Researcher: The target is a GIY-YIG domain-containing protein: METYSVYIITNKPKGVLYIGVTKDLKRRIRQHKNKVHPTTFSARYNLNILVYFENHEEKESALLREKRIKKWNRDWKVELIEKTNPNWEDLISEIK

The starting design is a 69-residue minibinder: ESVIERVARRAENGEDVTAADQFLYNILENRGRAAAEAFLREVARGELPGFLAVLEEDDAEYERLRRSQ

Backbone model:
Amino acid sequence: METYSVYIITNKPKGVLYIGVTKDLKRRIRQHKNKVHPTTFSARYNLNILVYFENHEEKESALLREKRIKKWNRDWKVELIEKTNPNWEDLISEIK
Amino acid sequence: ESVIERVARRAENGEDVTAADQFLYNILENRGRAAAEAFLREVARGELPGFLAVLEEDDAEYERLRRSQ
């Protein structure tokens, strides 16, 4: 059975948000965490904290959901995150 | 129109944008125009090759999912 994940990463609590979709969430998040070499800009905007994810059994459901969330204004994205993760903790250890 | 204005217009209209364009728009929304311009300058100087490569892999992953059976 294949799992498709829609996820939100950030650089810090209430920071810059980035929405993605993948078939292998753990690998994708590790890639984001490993990409960073310090520069003035990328140290400030290092997208490496997983603050939200949801799993889908069907590709089309995940693709549609990711597209919808990307269109949301920032306040709605923040509300989605805080409903289940009010402290903006890194959820990498929650990935099964 | 500038790069920032084009990306903002496309994002606000719900058009598909690249991962880098999504990031640029999210910086603009969160930190404002000066921060977005700083990102573009770093890109233009070739200062973010690893960061951009990871974002380009998001575009590749999205395309693989969209195209698969």

Where do they meet?

Modeller: Binder helices 2 and 4 cover a hydrophobic patch around target V16, Y18, Y45 and L47, bordered by basic residues including R28, K35 and R74. Every structure and outcome here is computed, with nothing measured. Each trial alters the parent, the best binder so far.

Researcher: Binder N30, in helix 2, touches target V16 and R74, while L40 has no steady contact. With N30→A + L40→V, would binding suffer?

Modeller: No, predicted binding improves, and this becomes the parent. A30 keeps V16, and binder I27 now reaches it too. A small side chain may let the helix settle closer, though either substitution could be responsible.

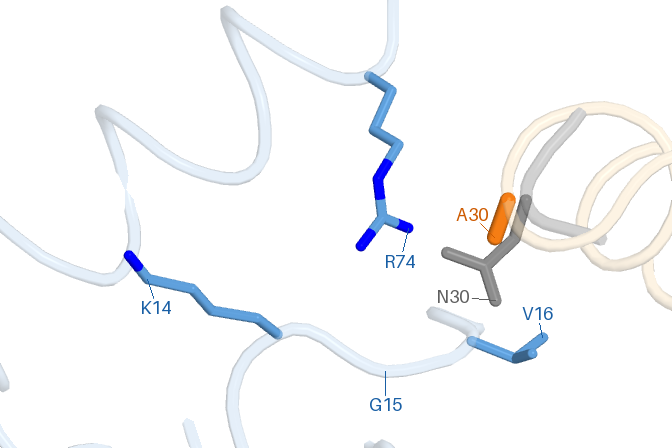
N30→A near target V16 and R74, with the old side chain gray, the new one orange and target residues blue. Only one of the repeated predictions is pictured each time, with dashes for its possible hydrogen bonds; a bond that most other predictions lack is treated as absent in the text.

Researcher: Binder Q22 touches target Y18 and K70 and hydrogen-bonds to the I19 backbone. Binder E57 lies against target R28. Does Q22→R + E57→F improve or worsen binding?

Modeller: It worsens the prediction greatly, leaving no reliable pose. Both substitutions make the binder more positive beside basic target residues, a plausible cause.

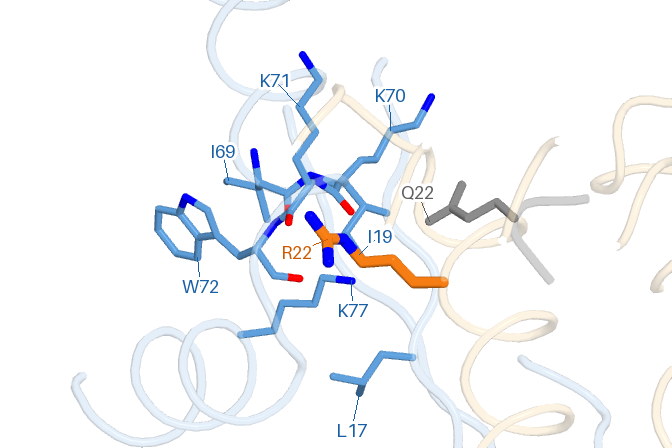
Q22→R, overlaid on the parent's pose, near target I19 and K70.

Researcher: Binder loop residue D16 forms a salt bridge with target K67, and A35 grazes target F41 and Y45. True or false: D16→W + A35→Y would cost binding.

Modeller: True, the predicted loss is large. W16 rests on target K70 instead, Y35 only brushes the target, and binder D58 loses its hydrogen bond to target Y7. The added bulk apparently buys little.

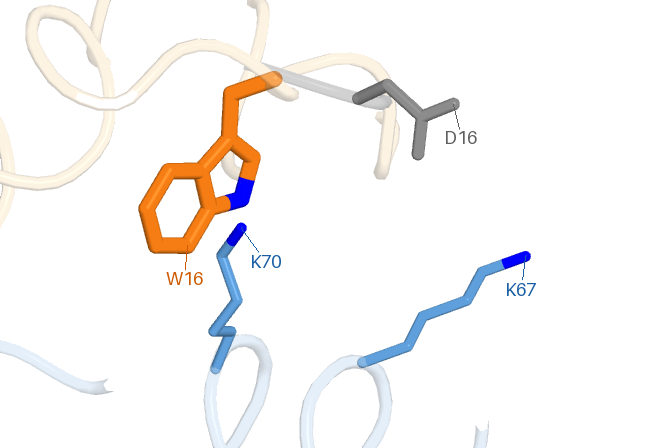
D16→W near target K67 and K70.

Researcher: Binder F51, in helix 4, contacts target K35, S42 and Y45, and terminal Q69 skims target K59. Is F51→Q + Q69→R a help, a hindrance or neither?

Modeller: A severe hindrance in the prediction, with no dependable pose. Glutamine may be too polar to replace that ring, and arginine could repel K59.

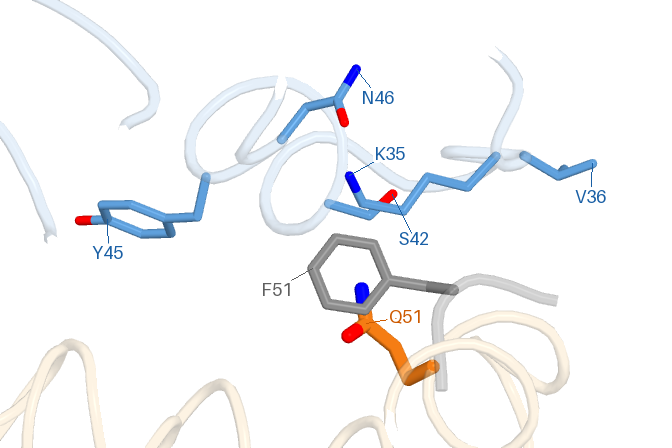
F51→Q, overlaid on the parent's pose, near target K35, S42 and Y45.

Researcher: Binder E29 lies against target R74, and F51 has those same partners. Would binding suffer with E29→Q + F51→L?

Modeller: No, it is predicted to improve, so both carry forward. Q29 keeps R74 and adds a hydrogen bond to target K77, while L51 retains Y45. Position 51 seems to need hydrophobicity more than a ring. Binder D16's salt bridge and D58's bond to target Y7 disappear, so neither looks essential.

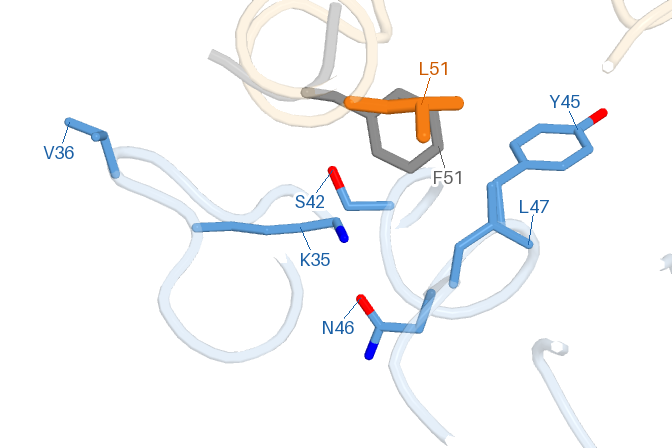
F51→L near target K35, Y45 and L47.

Researcher: In helix 4, binder G50 hardly reaches target H37. Binder V54 touches target H32, and its backbone hydrogen-bonds to R28. Is G50→N + V54→Y better or worse?

Modeller: Worse, as modelled. N50 finds no steady partner, while Y54 keeps the backbone bond and spreads over target Q31, H32 and K35. The contacts don't explain the decline.

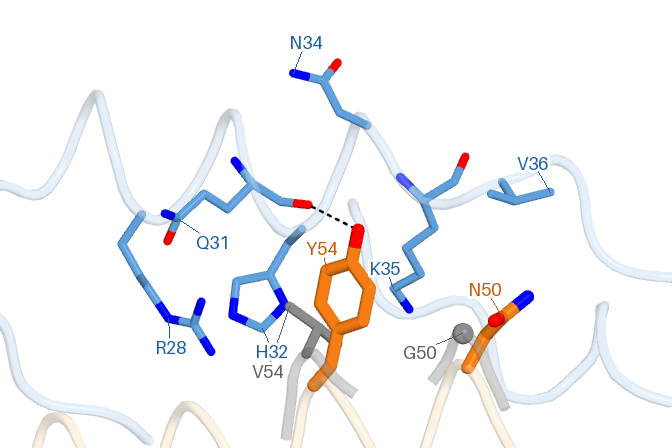
G50→N + V54→Y near target R28, Q31, H32 and K35.

Researcher: Binder R31, in helix 2, sits near the like charge of target K12, and loop residue L48 touches target Y45. True or false: R31→E + L48→Y would cost binding.

Modeller: False; predicted binding gains, and this is the new parent. E31 meets target V16 and Y45, hydrogen-bonding to the latter. Y48 covers S42 as well as Y45, and binder L51 shifts onto target L47. Relieved repulsion and broader packing could both contribute.

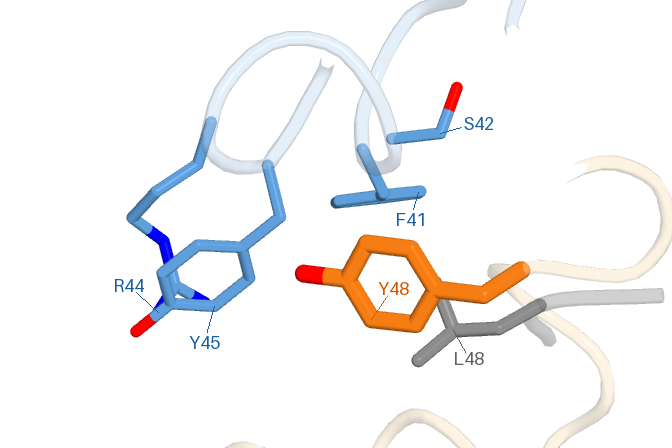
L48→Y near target S42 and Y45.

Researcher: Binder A30 now touches target V16 and R74, and Y62, in helix 4, rests on target V21 and L63. What is your verdict on A30→Q + Y62→I?

Modeller: A predicted hindrance. Q30 adds a hydrogen bond to R74, but binder N26 loses its bond to target K77, and I62 no longer reaches L63. Glutamine may displace its neighbours, and isoleucine may be too short.

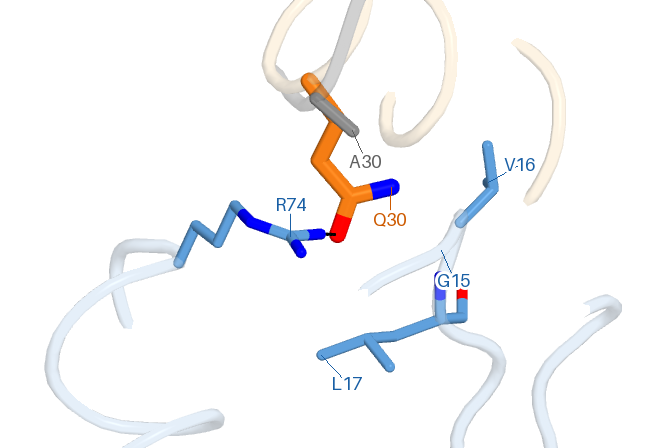
A30→Q near target V16 and R74.

Researcher: Binder R45 has no steady contact, and V54 now touches target Q31, H32 and K35. Would R45→S + V54→A hurt binding?

Modeller: No, the prediction holds about steady, and the parent stays. S45 is also free of the target. A54 keeps K35 and the backbone bond to target R28, so valine's extra packing seems dispensable.

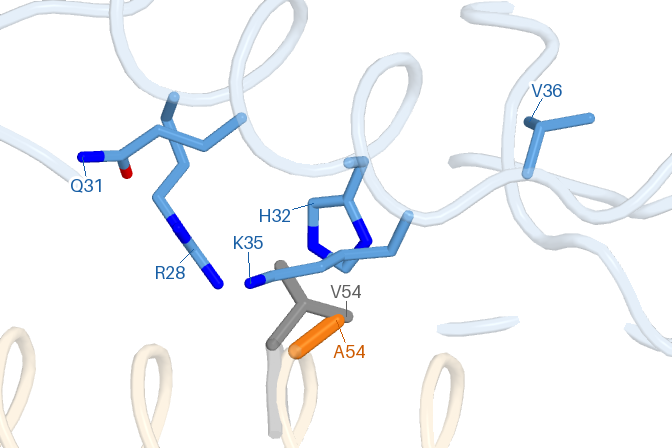
V54→A near target R28, Q31, H32 and K35.

Researcher: Binder E31 contacts target V16 and Y45, and G50 grazes target K35. Does E31→D + G50→A improve or worsen binding?

Modeller: Neither; it looks neutral in the prediction and isn't kept. The shorter D31 loses the hydrogen bond to Y45, while A50 meets target K35 and H37. These may offset each other, or charge at 31 may matter more than reach.

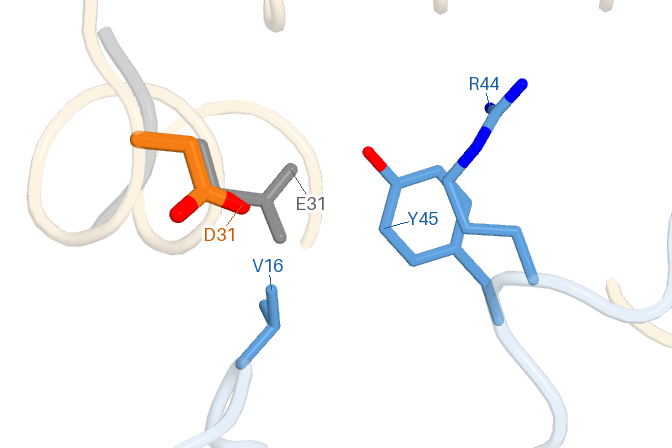
E31→D near target V16, R44 and Y45.

Researcher: Binder E31 hydrogen-bonds to target Y45, and E57 now forms salt bridges with target R28 and K35. True or false: E31→K + E57→F would cost binding.

Modeller: True, predicted binding falls sharply, and no credible pose emerges. Two acids vanish from a basic neighbourhood, and position 31 turns positive again. Both trials containing F57 lose the pose, though neither isolates it.

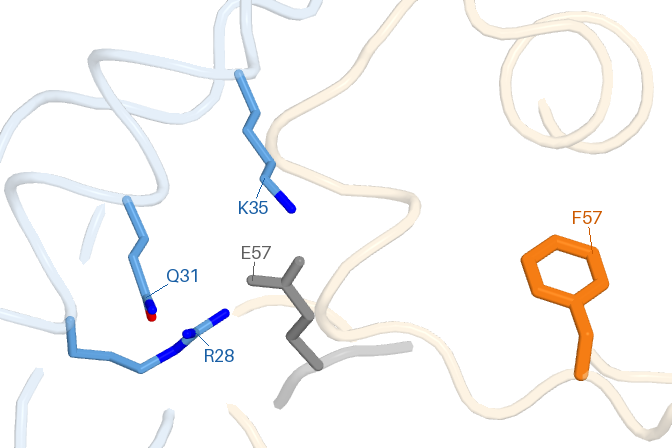
E57→F, overlaid on the parent's pose, near target R28, Q31 and K35.

Researcher: Binder Q29 contacts target R74 and K77, and L55, in helix 4, packs against target Y18. Is Q29→K + L55→Q a help or a hindrance?

Modeller: A major hindrance, as computed. K29 keeps R74 but loses the K77 hydrogen bond, and Q55 leaves Y18. Lysine probably suits those basic neighbours poorly, and glutamine cannot supply leucine's hydrophobic surface.

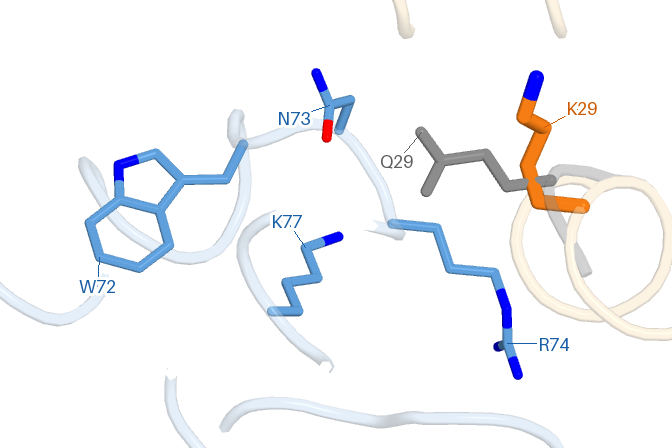
Q29→K near target R74 and K77.

Researcher: Binder loop residue E47 touches target F41, and L55 sits on Y18. Would binding suffer with E47→F + L55→K?

Modeller: Yes, heavily, the prediction says. Neither new residue holds a steady contact, and binder Y48 and L51 lose target Y45 and L47, respectively. A charge at 55 may unsettle the whole hydrophobic patch.

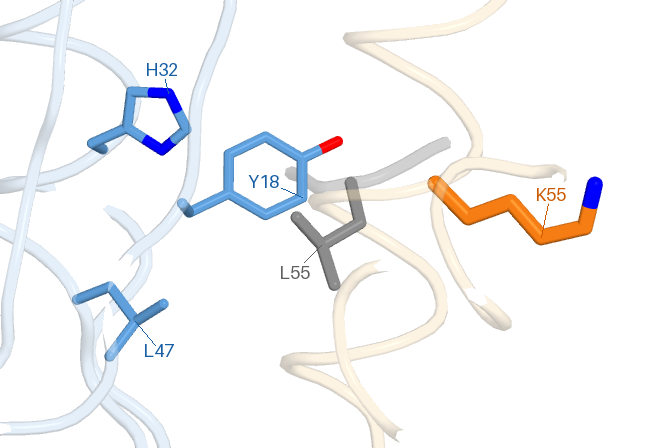
L55→K near target Y18, H32 and L47.

Researcher: Binder N26, in helix 2, hydrogen-bonds to target K77 and the L17 backbone, while Y62 covers target V21 and L63. Does N26→I + Y62→K improve or worsen binding?

Modeller: It worsens predicted binding. I26 touches target V16, L17 and Y18 but cannot make those bonds, and binder Q22 loses its bond to target I19. K62 pairs with target E66, yet approaches K70 and abandons L63. The new contacts apparently don't repay the losses.

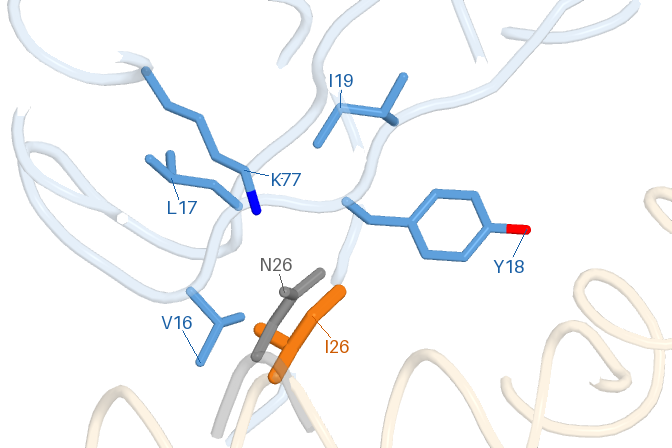
N26→I near target V16, L17, Y18 and K77.

Researcher: Binder E12, in helix 1, just brushes target K71, and A30 touches target V16 and R74. True or false: E12→F + A30→E would cost binding.

Modeller: True, and the computed loss is large. F12 has no steady partner. E30 forms a salt bridge with R74 but leaves V16, and binder N26 again loses target K77. As with glutamine, a longer side chain at 30 seems disruptive.

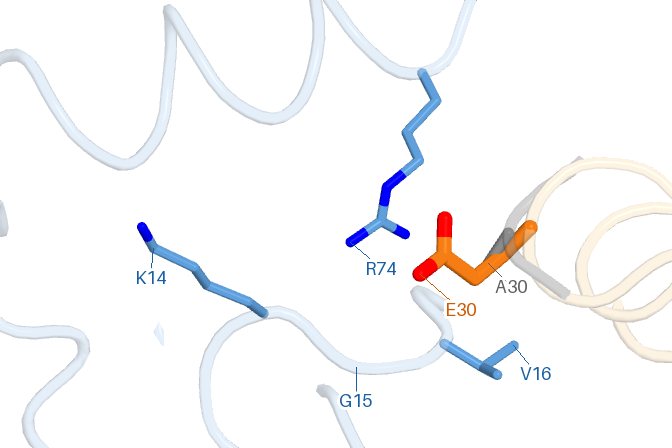
A30→E near target V16 and R74.

Researcher: Binder L55 rests on target Y18, and E61, further along helix 4, hydrogen-bonds to target T22 and pairs with R27. Your verdict on L55→E + E61→Q?

Modeller: A serious predicted hindrance, with no trustworthy pose. Glutamine cannot form the salt bridge, and every polar replacement of L55 accompanies a steep decline, although always alongside another substitution.

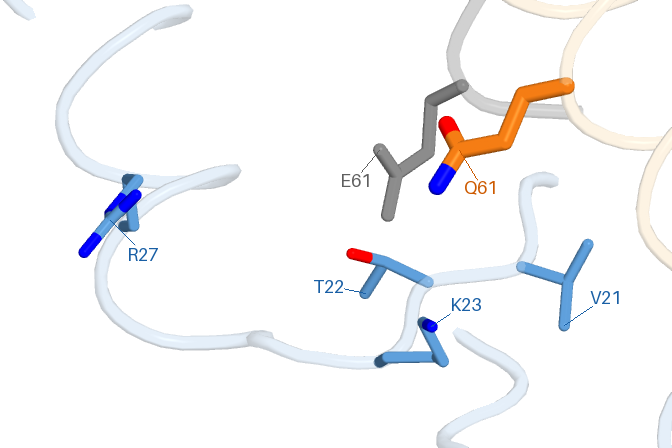
E61→Q, overlaid on the parent's pose, near target T22 and R27.

Researcher: Which design is best overall?

Modeller: The one carrying E29→Q + N30→A + R31→E + L40→V + L48→Y + F51→L. It has a confident modelled interface and is predicted to bind far better than the start.

Its sequence is: ESVIERVARRAENGEDVTAADQFLYNILQAEGRAAAEAFVREVARGEYPGLLAVLEEDDAEYERLRRSQ

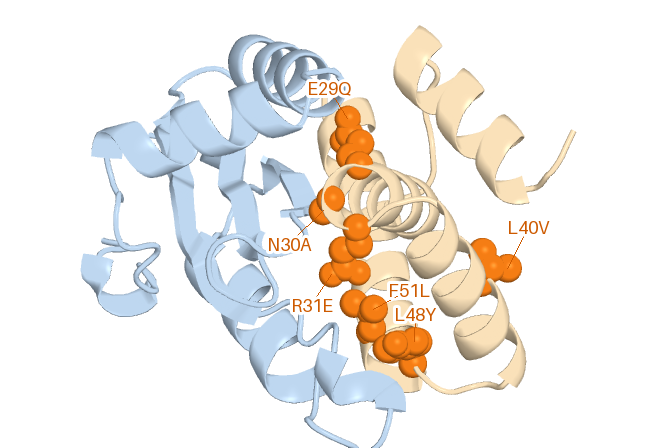
The final complex, with the target pale blue, the binder pale orange and side chains that differ from the start as orange spheres.

Researcher: What does this target want from a binder?

Modeller: With the caution that substitutions come in pairs, the predictions favor hydrophobic packing edged by acids and hydrogen bonds. Binder F23, I27, Y48, L51 and L55 cover target V16, Y18, Y45 and L47, while binder Y62 and L65 cover target V21 and L63. Binder Q22 and N26 supply amides to the target backbone, and Q29 supplies one to target K77. Acids at binder 57, 58 and 61 meet target R27, R28 and K35. Binder position 31 also favors an acid, 30 a small residue, and 54 tolerates valine or alanine.

The predictions disfavor polar residues at binder 51 and 55, long ones at 30, phenylalanine at 57, and added positive charge facing the target's basic rim.